Engineer: The target is Cro protein from Ruthgordonvirinae, and the binder is an antibody Fv, each chain numbered sequentially.
Target sequence: MQHGKPAILRVNQDAVRQGMKRKRIPNFDVLAERLSVSRATIYRTVTGSDTPNPAVLAGLHLWLGIPWTRLLVAEDPNVDTASERLAS
Starting heavy-chain and light-chain sequences: VH: QVQLVQSGGEVKKPGASVKVSCKASGYTSTDYYMSWVRQAPGQGLEWMGWITDGGIEANYEQKFQGRVTMTTDTSTGTAYMELRSLTSDDTAVYYCARIPIWIFFGVGDDDGVVWGQGTTVTVSS VL: DIQLTQSPDSLAVSLGERATINCKSSQSLFRSSEQKNKLAWYQQKPGQPPKLLIYWASTRASGVPDRFSGSGSGTDFTLTISSLQAEDVAVYYCQQFYSRSYTFGGGTKVDIK

Here is the predicted structure of the unmutated complex.
Amino acid sequence: MQHGKPAILRVNQDAVRQGMKRKRIPNFDVLAERLSVSRATIYRTVTGSDTPNPAVLAGLHLWLGIPWTRLLVAEDPNVDTASERLAS
Amino acid sequence: QVQLVQSGGEVKKPGASVKVSCKASGYTSTDYYMSWVRQAPGQGLEWMGWITDGGIEANYEQKFQGRVTMTTDTSTGTAYMELRSLTSDDTAVYYCARIPIWIFFGVGDDDGVVWGQGTTVTVSS
Amino acid sequence: DIQLTQSPDSLAVSLGERATINCKSSQSLFRSSEQKNKLAWYQQKPGQPPKLLIYWASTRASGVPDRFSGSGSGTDFTLTISSLQAEDVAVYYCQQFYSRSYTFGGGTKVDIK
């Protein structure tokens, strides 16, 4: 079987949720207003669309104060998740 | 407390369509998926699909792809599920459920999870 | 496409005794980026909509009595009712939400012996 899919960049959803809570931003509508992007763009970036939108990533970093190393998560779609559990 | 109130039961002929509504009473600020689940008489629960709050994205179970359309009307707080080309196999109770999006990403809690009362759809000749 | 198999299909348990329900997934439901098993348990009483009992395999939903507990990881999951009460007579369903297709198990009917 062929397993050559590239790594997937994802947003750390916990970091976003905690940042929104910390800044008292109740939902994506309010976040979208703060970041000057559409709600749909926020939703797709945060919830795991193919490629996170760079403007949203910048806004999350700047407005929610999330360090890049916490905000961004790389996933390898070719790795068995059971192996990752053993490494914890 | 938020409630979901669904439209009344319907009797349809094979080949027709049905559109079930699901209206939220009360409001919460957190974002939700609206999920649709059906249950044929004497059978288990069958997931049909979900739509995001505001209708940004919908995702349907493969067997319903092409026959189902889920929509939202944010001005009235109402979600809709339309199922086309009905057969007797579509006789079921249809439920809507509103679930906070964060649960699906491993964070948050179940505050705001709510189910509608169900809508019976009967498809007979 | 993720298949969930529940066992048993039905069971009868005396009041106050332990009821154990199993759910087996065709694929692991553990998401490493979230450190969560993407599995829920629902209770459905006759004529009522489903009620969420457990999410993330072991997190009890608000208002759910302590006698309900969920356990397991990966592909094998268990719902336990430590001391069955009369109001616990229902059908219990597992549901996965690891994939974007949120499939249910076939259900387990729990009755009083």
């Amino acid at each position: 079987m062929q397993h050559g899919k590239p790594a997937i960049l994802r947003v750390n959803q916990d970091a976003v949720r905690q940042g929104m809570k910390r800044k008292r931003i109740p939902n994506f509508d309010v976040l979208a207003e703060r970041l000057s992007v559409s709600r749909a763009t926020i939703y797709r970036t945060v919830t795991g669309s193919d490629t996170p939108n760079p403007a949203v990533l910048a806004g999350l970093h700047l407005w929610l104060g999330i360090p890049w190393t916490r905000l961004l998560v790389a996933e390898d779609p070719n790795v068995d998740t059971a192996s990752e559990r053993l490494a914890s | 407390q938020v409630q979901l109130v669904q439209s009344g039961g319907e009797v349809k002929k094979p080949g027709a369509s049905v559109k079930v509504s699901c209206k939220a009473s009360g409001y919460t600020s957190t974002d939700y998926y609206m999920s649709w689940v059906r249950q044929a008489p004497g059978q288990g629960l069958e997931w049909m699909g979900w739509i995001t709050d505001g209708g940004i994205e919908a995702n349907y179970e493969q067997k319903f792809q092409g026959r189902v359309t889920m929509t939202t009307d944010t001005s009235t707080g109402t979600a809709y599920m339309e199922l086309r080309s009905l057969t007797s196999d579509d006789t079921a109770v249809y439920y809507c459920a509103r679930i906070p999006i964060w649960i699906f990403f491993g964070v948050g809690d179940d505050d705001g999870v709510v189910w509608g009362q169900g809508t019976t759809v009967t498809v007979s000749s | 496409d993720i298949q969930l198999t529940q066992s048993p299909d039905s069971l009868a348990v005396s009041l106050g005794e332990r009821a154990t329900i199993n759910c087996k997934s065709s694929q692991s439901l553990f998401r490493s980026s979230e450190q969560k098993n993407k599995l829920a348990w629902y209770q459905q009483k006759p004529g009522q909509p489903p009620k969420l009992l457990i999410y993330w395999a072991s997190t009890r939903a608000s208002g759910v009595p302590d006698r309900f507990s969920g356990s397991g990881s990966g592909t094998d999951f268990t719902l336990t009712i430590s001391s069955l009460q009369a109001e616990d007579v229902a059908v219990y369903y597992c549901q996965q939400f690891y994939s974007r297709s949120y499939t249910f198990g076939g259900g387990t009917k729990v009755d009083i012996k």
The structures here are computed, and every effect on binding comes from a structure prediction model's scoring of the interface, not from a measurement.

Engineer: Take M34F + W102F, both heavy-chain, in CDR-H1 and CDR-H3. Does this variant bind the target more tightly than the starting design?

Analyst: Heavy-chain Met34 has no steady target contact, while heavy-chain Trp102 lies against the target's Gln13, Arg17, Met20, Phe28 and Val46. No; predicted binding is far weaker, and the starting design stands. The model no longer settles on a reliable placement, so there are no new contacts to read, and the pair can't be separated.

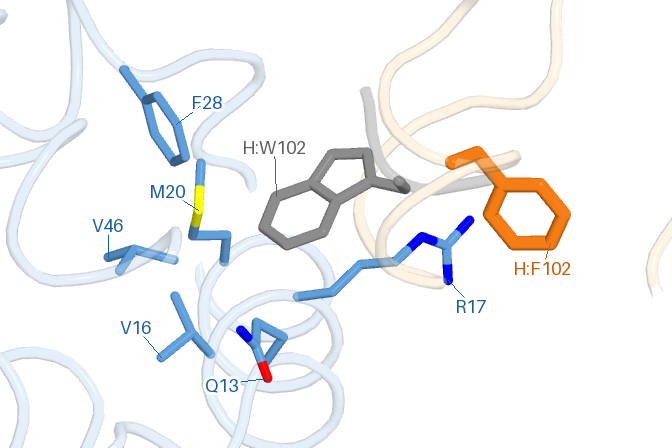
Heavy-chain W102F laid onto the earlier pose, with the old side chain gray, the new one orange and target residues blue, including Arg17, Met20 and Phe28. Here and below, any dashes link polar atoms that lie close in one sampled model; some don't hold up in repeat predictions, and the text doesn't count them.

Engineer: Now E57D + W102F + F104P in the heavy-chain, with F97Y in the light-chain. Would you keep that variant or drop it?

Analyst: Heavy-chain Glu57, in CDR-H2, packs against the target's Tyr43, and Trp102 has the contacts just described. Heavy-chain Phe104 and light-chain Phe97 have none. Keep it; binding is predicted to improve, and all four substitutions carry forward. The pose shifts. Asp57 now hydrogen-bonds to Tyr43 as well as packing on it, and Phe102 keeps Trp102's contacts and adds Val16. So Phe102 is compatible with a good pose, probably because it is still a greasy aromatic ring, but the gain belongs to the group.

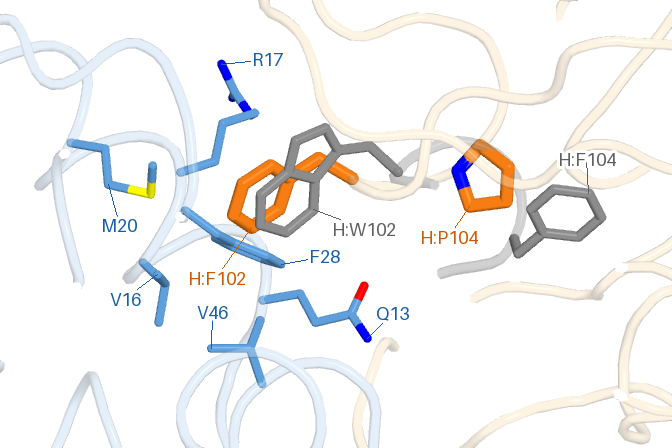
Heavy-chain W102F and F104P, shown with target residues including Val16, Met20, Phe28 and Val46.

Engineer: Next, Y33D + D57Y in the heavy-chain and S28W + S33D in the light-chain. Is this variant better, worse, or the same as the best design so far?

Analyst: Heavy-chain Tyr33 and Asp57 both pack on the target's Tyr43. In CDR-L1, Ser28 lightly grazes Thr81 and Ser33 rests on Val73. Worse, by a large predicted margin, so the best design is unchanged. No dependable pose remains. Two new acids and two bulky aromatics arrive together, and nothing here says which does the harm.

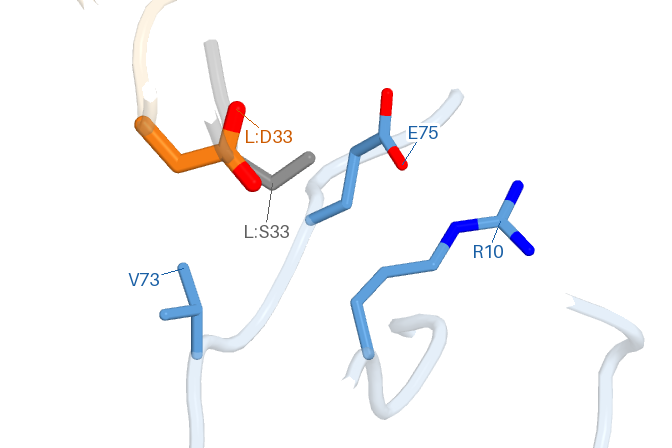
Light-chain S33D laid onto the earlier pose, near target residues Arg10, Val73 and Glu75.

Engineer: Should heavy-chain D57E, on its own, go into the affinity-maturation round?

Analyst: Asp57 hydrogen-bonds to and packs on the target's Tyr43. Optional; predicted binding is about the same, and Asp57 stays. Glu57 hydrogen-bonds to both Tyr43 and Ser49, while neighboring heavy-chain Ile56 loses its packing on Arg39. The likely reason for the tie is that both side chains carry the same negative charge. It also suggests that E57D alone doesn't explain the earlier gain.

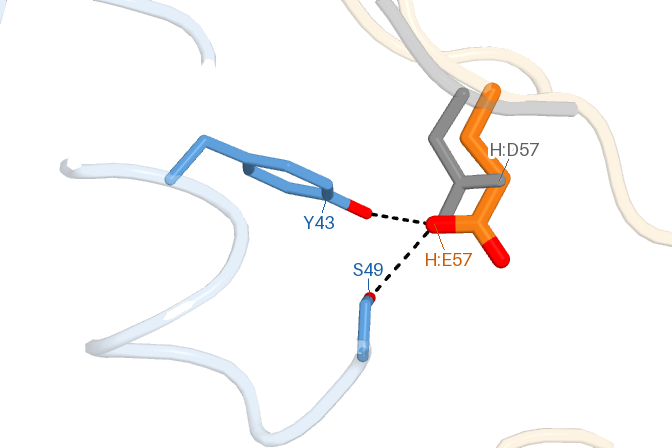
Heavy-chain D57E beside target residues Tyr43 and Ser49.

Engineer: If heavy-chain M34I + I103F were the only difference from the best design so far, would binding remain the same?

Analyst: Neither Met34, in CDR-H1, nor Ile103, in CDR-H3, has a steady target contact. No, it would be expected to increase, and both substitutions carry forward. The new residues don't touch the target steadily either. The visible change is nearby, where heavy-chain Phe105 now packs on the target's Arg17. The effect therefore looks indirect, and the two contributions can't be told apart.

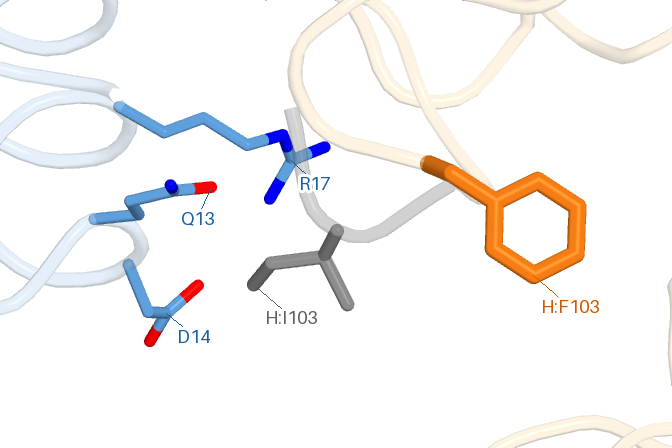
Heavy-chain I103F, with target residues Gln13, Asp14 and Arg17.

Engineer: Tell me whether heavy-chain G112P, late in CDR-H3, affects how the binder binds the target.

Analyst: Gly112 doesn't contact the target. It seems to: binding is predicted to improve, and Pro112 carries forward. Proline makes no contact itself, but Phe105 gains packing on the target's Gln13 and Asp14, and light-chain Ser32 gains a hydrogen bond to the backbone of Asp76. In exchange, heavy-chain Gly106 and Val107 give up contacts with Arg17, Met20 and Lys21. Proline is stiffer than glycine, so it may steady the loop.

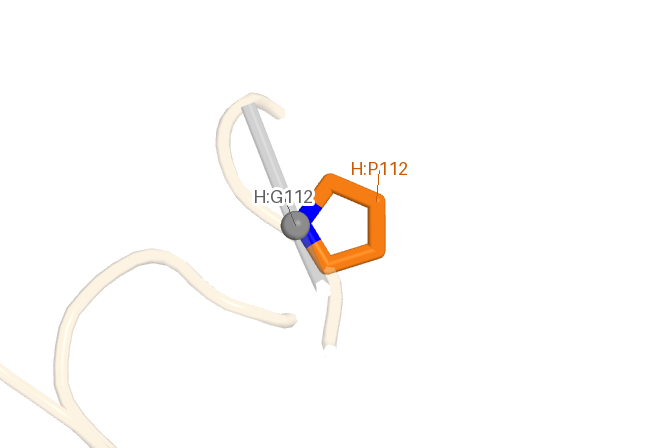
Heavy-chain G112P, with no target residue close enough to be drawn.

Engineer: Does the heavy-chain F102D variant bind more tightly than the best design so far?

Analyst: Phe102 packs on the target's Gln13, Val16, Arg17, Met20, Phe28 and Val46. No; predicted binding is far weaker, and Phe102 stays. The model finds no trustworthy pose. A charged side chain probably suits this largely greasy surface poorly, and having Arg17 nearby evidently doesn't compensate.

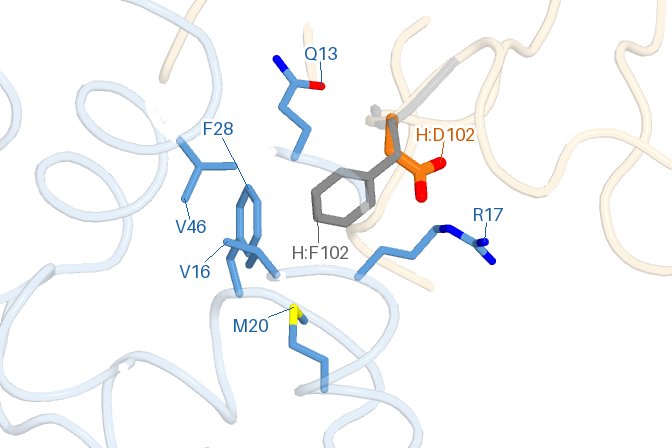
Heavy-chain F102D laid onto the earlier pose, among target residues including Val16, Met20, Phe28 and Val46.

Engineer: Would you keep or drop heavy-chain D110S, also in CDR-H3?

Analyst: Asp110 has no steady contact with the target. Drop it; binding is predicted to suffer badly. Ser110 makes no contact either, yet the pose shifts. Heavy-chain Asp57 leaves Tyr43 for hydrogen bonds to Thr47 and Ser49, and Phe105 loses Gln13. Removing the negative charge may disturb the loop, but the contacts don't show how.

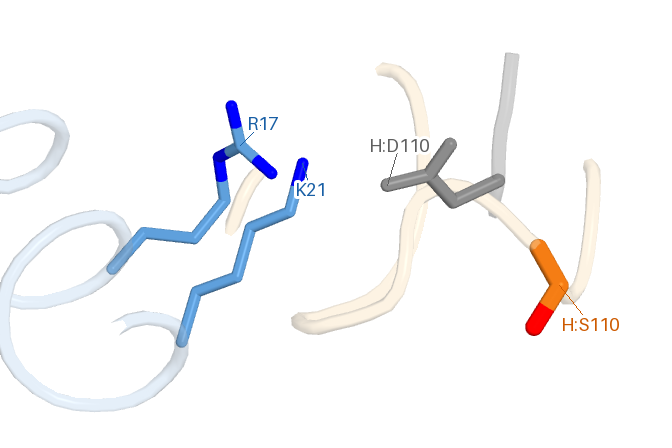
Heavy-chain D110S, with target residues Arg17 and Lys21.

Engineer: Is the heavy-chain W50Y variant, in CDR-H2, better, worse, or the same?

Analyst: Trp50 only brushes the target's Tyr43. Worse, according to the prediction, so Trp50 stays. Tyr50 brushes Tyr43 in the same way. The losses are on the light-chain, where Ser32 no longer hydrogen-bonds to the backbone of Asp76 and Ser33 leaves Arg10. Tyrosine is smaller than tryptophan, which may loosen the surroundings, though the contacts don't prove it.

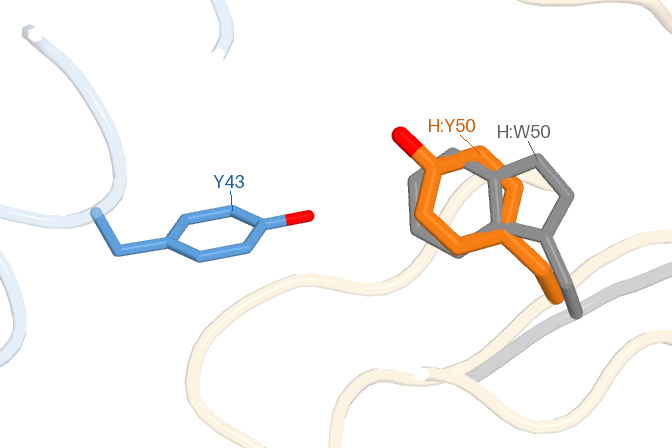
Heavy-chain W50Y near target residue Tyr43.

Engineer: Should heavy-chain Y33L + D53Y go into the affinity-maturation round?

Analyst: Tyr33 lightly touches the target's Tyr43 and Thr47, and the backbone of Asp53 hydrogen-bonds to Arg39. No; together they are predicted to undermine binding severely. Neither new residue holds a steady contact. Heavy-chain Ser29 also loses its backbone hydrogen bond to Asn27, and Phe105 loses Gln13 and Asp14. The damage spreads well beyond the two positions, and the blame can't be divided.

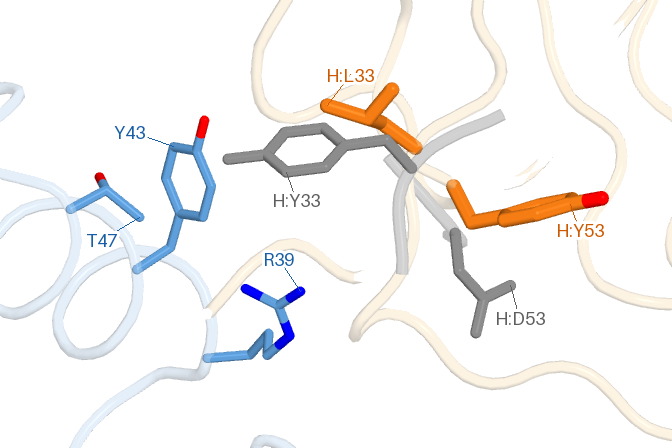
Heavy-chain D53Y and Y33L, with target residues Arg39, Tyr43 and Thr47.

Engineer: If light-chain S28A, in CDR-L1, were the only difference, would binding remain the same?

Analyst: Ser28 packs on the target's Asp80. No, it would be expected to decrease by a large amount, so Ser28 stays. Ala28 has no steady contact. Also gone are heavy-chain Asp57's hydrogen bond to Tyr43, Phe105's packing on Gln13 and light-chain Ser32's bond to the Asp76 backbone. Losing a polar hydroxyl beside an acid is a plausible trigger, but so large an effect from so small a substitution isn't fully explained.

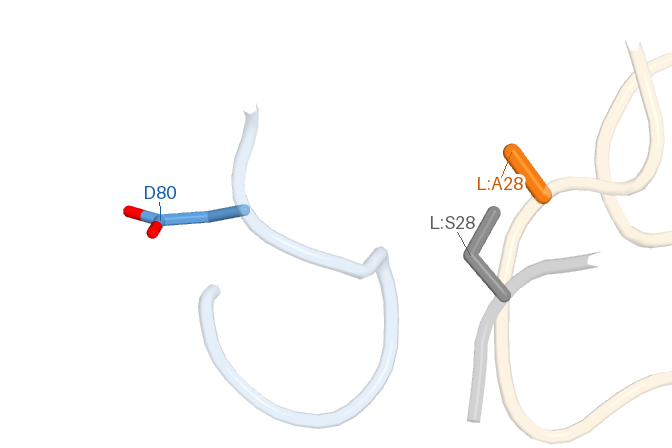
Light-chain S28A beside target residue Asp80.

Engineer: Tell me whether Y33F + G106S in the heavy-chain, with S32R + R100K in the light-chain, affects binding.

Analyst: Heavy-chain Tyr33 grazes the target's Tyr43 and Thr47, and Gly106 grazes Arg17. Light-chain Ser32 hydrogen-bonds to the Asp76 backbone, and Arg100 has no steady contact. It seems to: binding is predicted to weaken greatly, and none of the four is kept. Lys100 gains a hydrogen bond to Ser49, but Arg32 only skims Glu75 and Val79. Light-chain Arg31 loses its salt bridge with Glu75, perhaps because another positive charge now sits next to it. The four effects remain entangled.

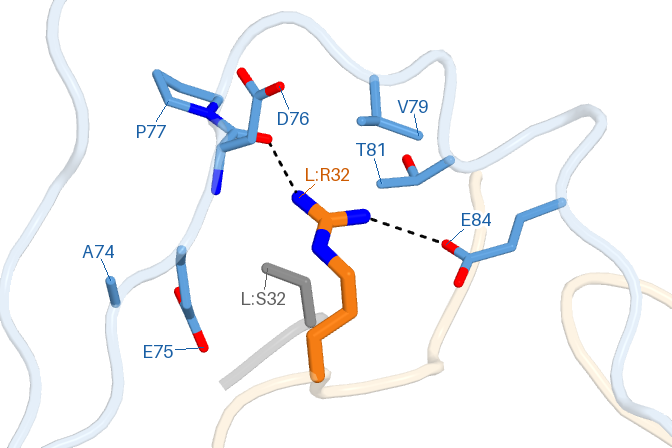
Light-chain S32R, with target residues including Glu75, Asp76 and Val79.

Engineer: Does heavy-chain F102Y bind more tightly than the best design so far?

Analyst: Phe102 has the same greasy neighbors as before, chiefly the target's Val16, Met20, Phe28 and Val46. No; predicted binding is far weaker, and again no reliable pose emerges. Tyrosine keeps the ring and adds a polar hydroxyl, which is the likely problem. Bulk alone is a poor explanation, since the larger Trp102 had a pose in the starting design.

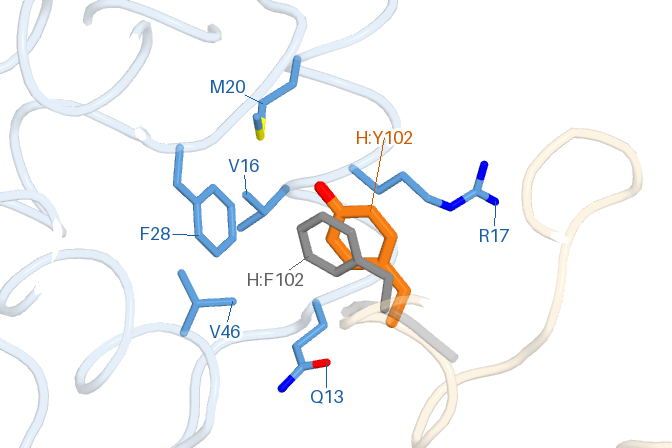
Heavy-chain F102Y, with target residues including Val16, Met20, Phe28 and Val46.

Engineer: Would you keep or drop heavy-chain I56Y, in CDR-H2?

Analyst: Ile56 packs on the target's Arg39, Ala40 and Tyr43. Either way; predicted binding hardly shifts, and Ile56 stays by default. Tyr56 keeps all three packing contacts and adds a hydrogen bond to Arg39. This surface seems to accept either a greasy or an aromatic side chain, with no visible payoff from the extra bond.

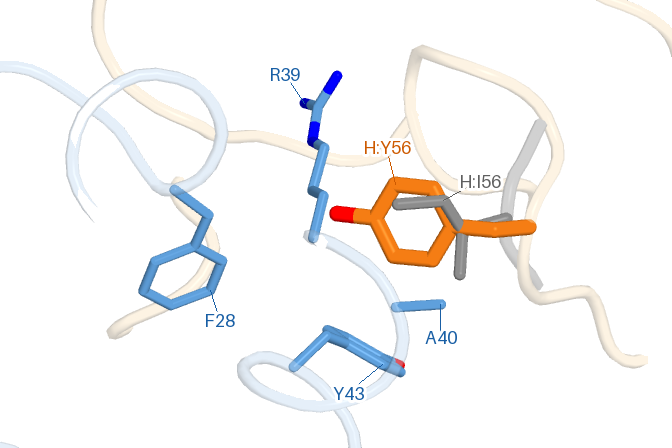
Heavy-chain I56Y, with target residues Phe28, Arg39, Ala40 and Tyr43.

Engineer: Is light-chain S32R + K38D better, worse, or the same?

Analyst: Ser32 hydrogen-bonds to the backbone of the target's Asp76; Lys38 has no steady contact. Worse, the model predicts, so both originals stay. Neither new residue holds the target, and the pose shifts. Light-chain Ser33 leaves Arg10 and Glu75, and heavy-chain Asp57 trades Tyr43 for Ser49. Arginine's size and charge may not suit Ser32's place, but K38D also reverses a charge, so the cause stays open.

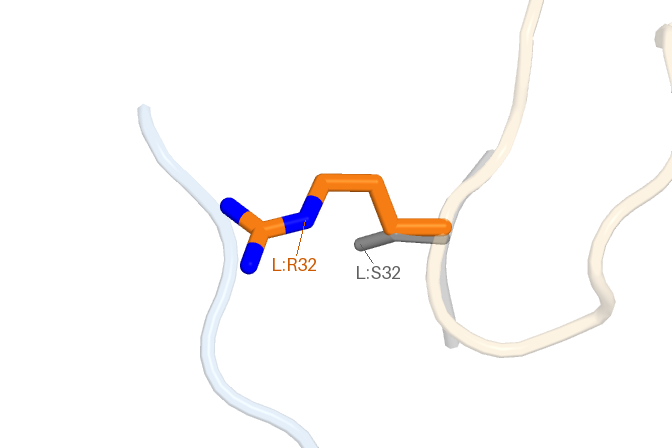
Light-chain S32R, with the old binder laid onto the new pose and no target residue close enough to be drawn.

Engineer: Should A58S in the heavy-chain plus S32Y in the light-chain go into the affinity-maturation round?

Analyst: Ala58 has no steady contact, and Ser32 has its bond to the Asp76 backbone. No; the pair is predicted to undermine binding. Tyr32 and Ser58 make no steady contact, and the pose shifts. Heavy-chain Asp53 picks up Tyr43, while Asp57 loses its hydrogen bond there. The bulk of tyrosine may be what displaces the light-chain, although A58S isn't ruled out.

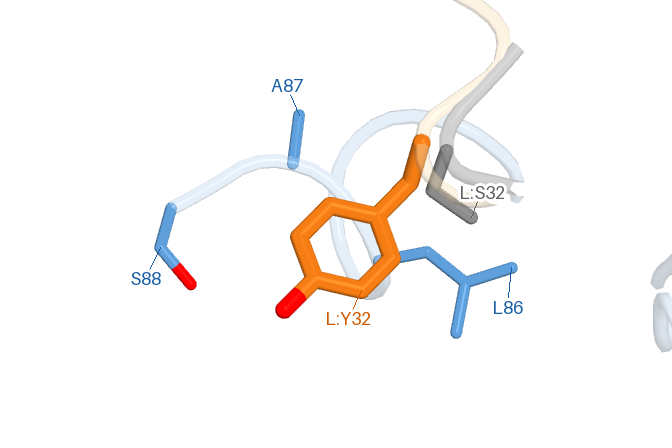
Light-chain S32Y, with the old binder laid onto the new pose, near target residues Leu86, Ala87 and Ser88.

Engineer: If heavy-chain D53S were the only difference, would binding remain the same?

Analyst: The backbone of Asp53 hydrogen-bonds to the target's Arg39. Yes, it would be expected to remain about the same, and Asp53 stays. Ser53 has no steady contact, and heavy-chain Asp31 loses its salt bridge with Arg39 too. Those Arg39 contacts therefore seem to add little to the prediction.

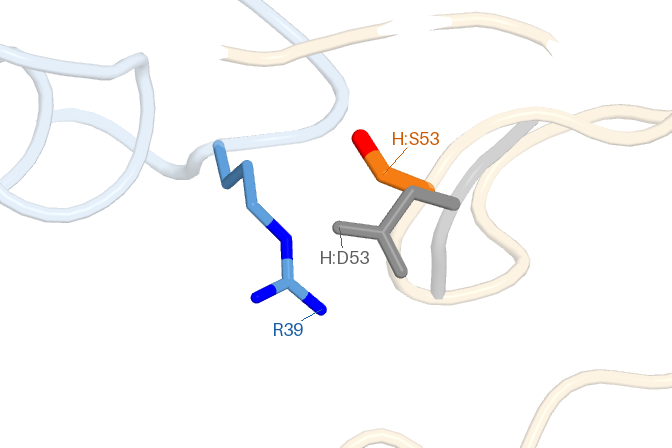
Heavy-chain D53S near target residue Arg39.

Engineer: Tell me whether heavy-chain D31V + I101T affects binding.

Analyst: Asp31 packs on the target's Asn27 and Phe28, hydrogen-bonds to the Phe28 backbone and pairs with Arg39. Ile101 packs on Phe28 and Tyr43. It seems to: binding is predicted to weaken greatly, and the pose is no longer dependable. Valine can't replace Asp31's charge or hydrogen bond, and threonine is less greasy than isoleucine. Since D53S lost the Arg39 salt bridge without harm, that loss alone is an unlikely cause.

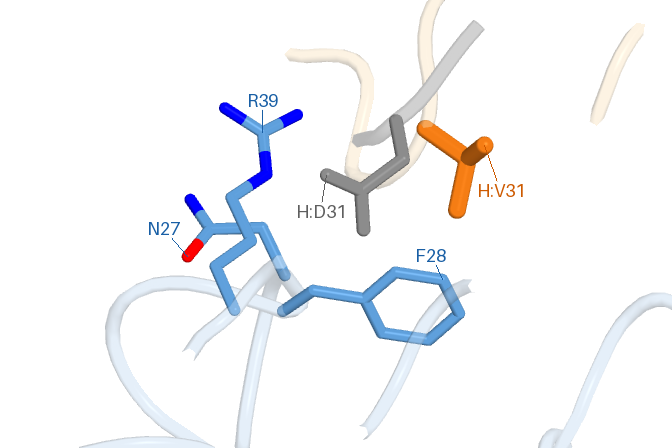
Heavy-chain D31V laid onto the earlier pose, with target residues Asn27, Phe28 and Arg39.

Engineer: Which design is the overall best?

Analyst: It is the G112P variant, which also carries M34I, E57D, W102F, I103F and F104P in the heavy-chain and F97Y in the light-chain. It is predicted to bind far better than the starting design.
Final heavy-chain and light-chain sequences: VH: QVQLVQSGGEVKKPGASVKVSCKASGYTSTDYYISWVRQAPGQGLEWMGWITDGGIDANYEQKFQGRVTMTTDTSTGTAYMELRSLTSDDTAVYYCARIPIFFPFGVGDDDPVVWGQGTTVTVSS VL: DIQLTQSPDSLAVSLGERATINCKSSQSLFRSSEQKNKLAWYQQKPGQPPKLLIYWASTRASGVPDRFSGSGSGTDFTLTISSLQAEDVAVYYCQQYYSRSYTFGGGTKVDIK

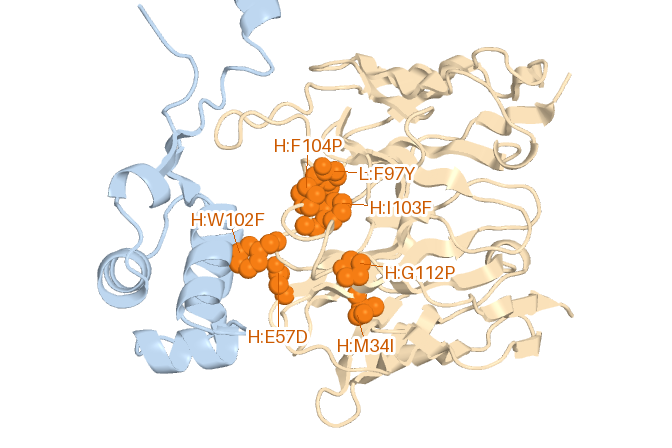
The whole final complex, with the target pale blue, the binder pale orange and the side chains that differ from the start as orange spheres.

Engineer: So what does this target want from a binder?

Analyst: The predictions favor a greasy, uncharged aromatic at heavy-chain 102, against Val16, Met20, Phe28 and Val46. Phe serves well there, while Asp and Tyr each fail alone. Around Tyr43, they favor an acid at heavy-chain 57, either Asp or Glu, and Ile or Tyr at 56. Asp31 and Ile101 cover Phe28 and are best left alone, though they were only replaced together. Position 53 tolerates Ser.

On the light-chain, the predictions favor keeping Ser28 by Asp80, and small, polar Ser32 by Asp76. Arg or Tyr at 32 always came with a worse result, but never alone. Ser33 is also a cautious keep, since its only replacement was in a group.

Residues that barely touch the target matter too. Trp50 and Asp110 are worth keeping, and Pro112 helps. What to avoid is charge or added polarity at 102, and the assumption that a residue without contacts is free to change.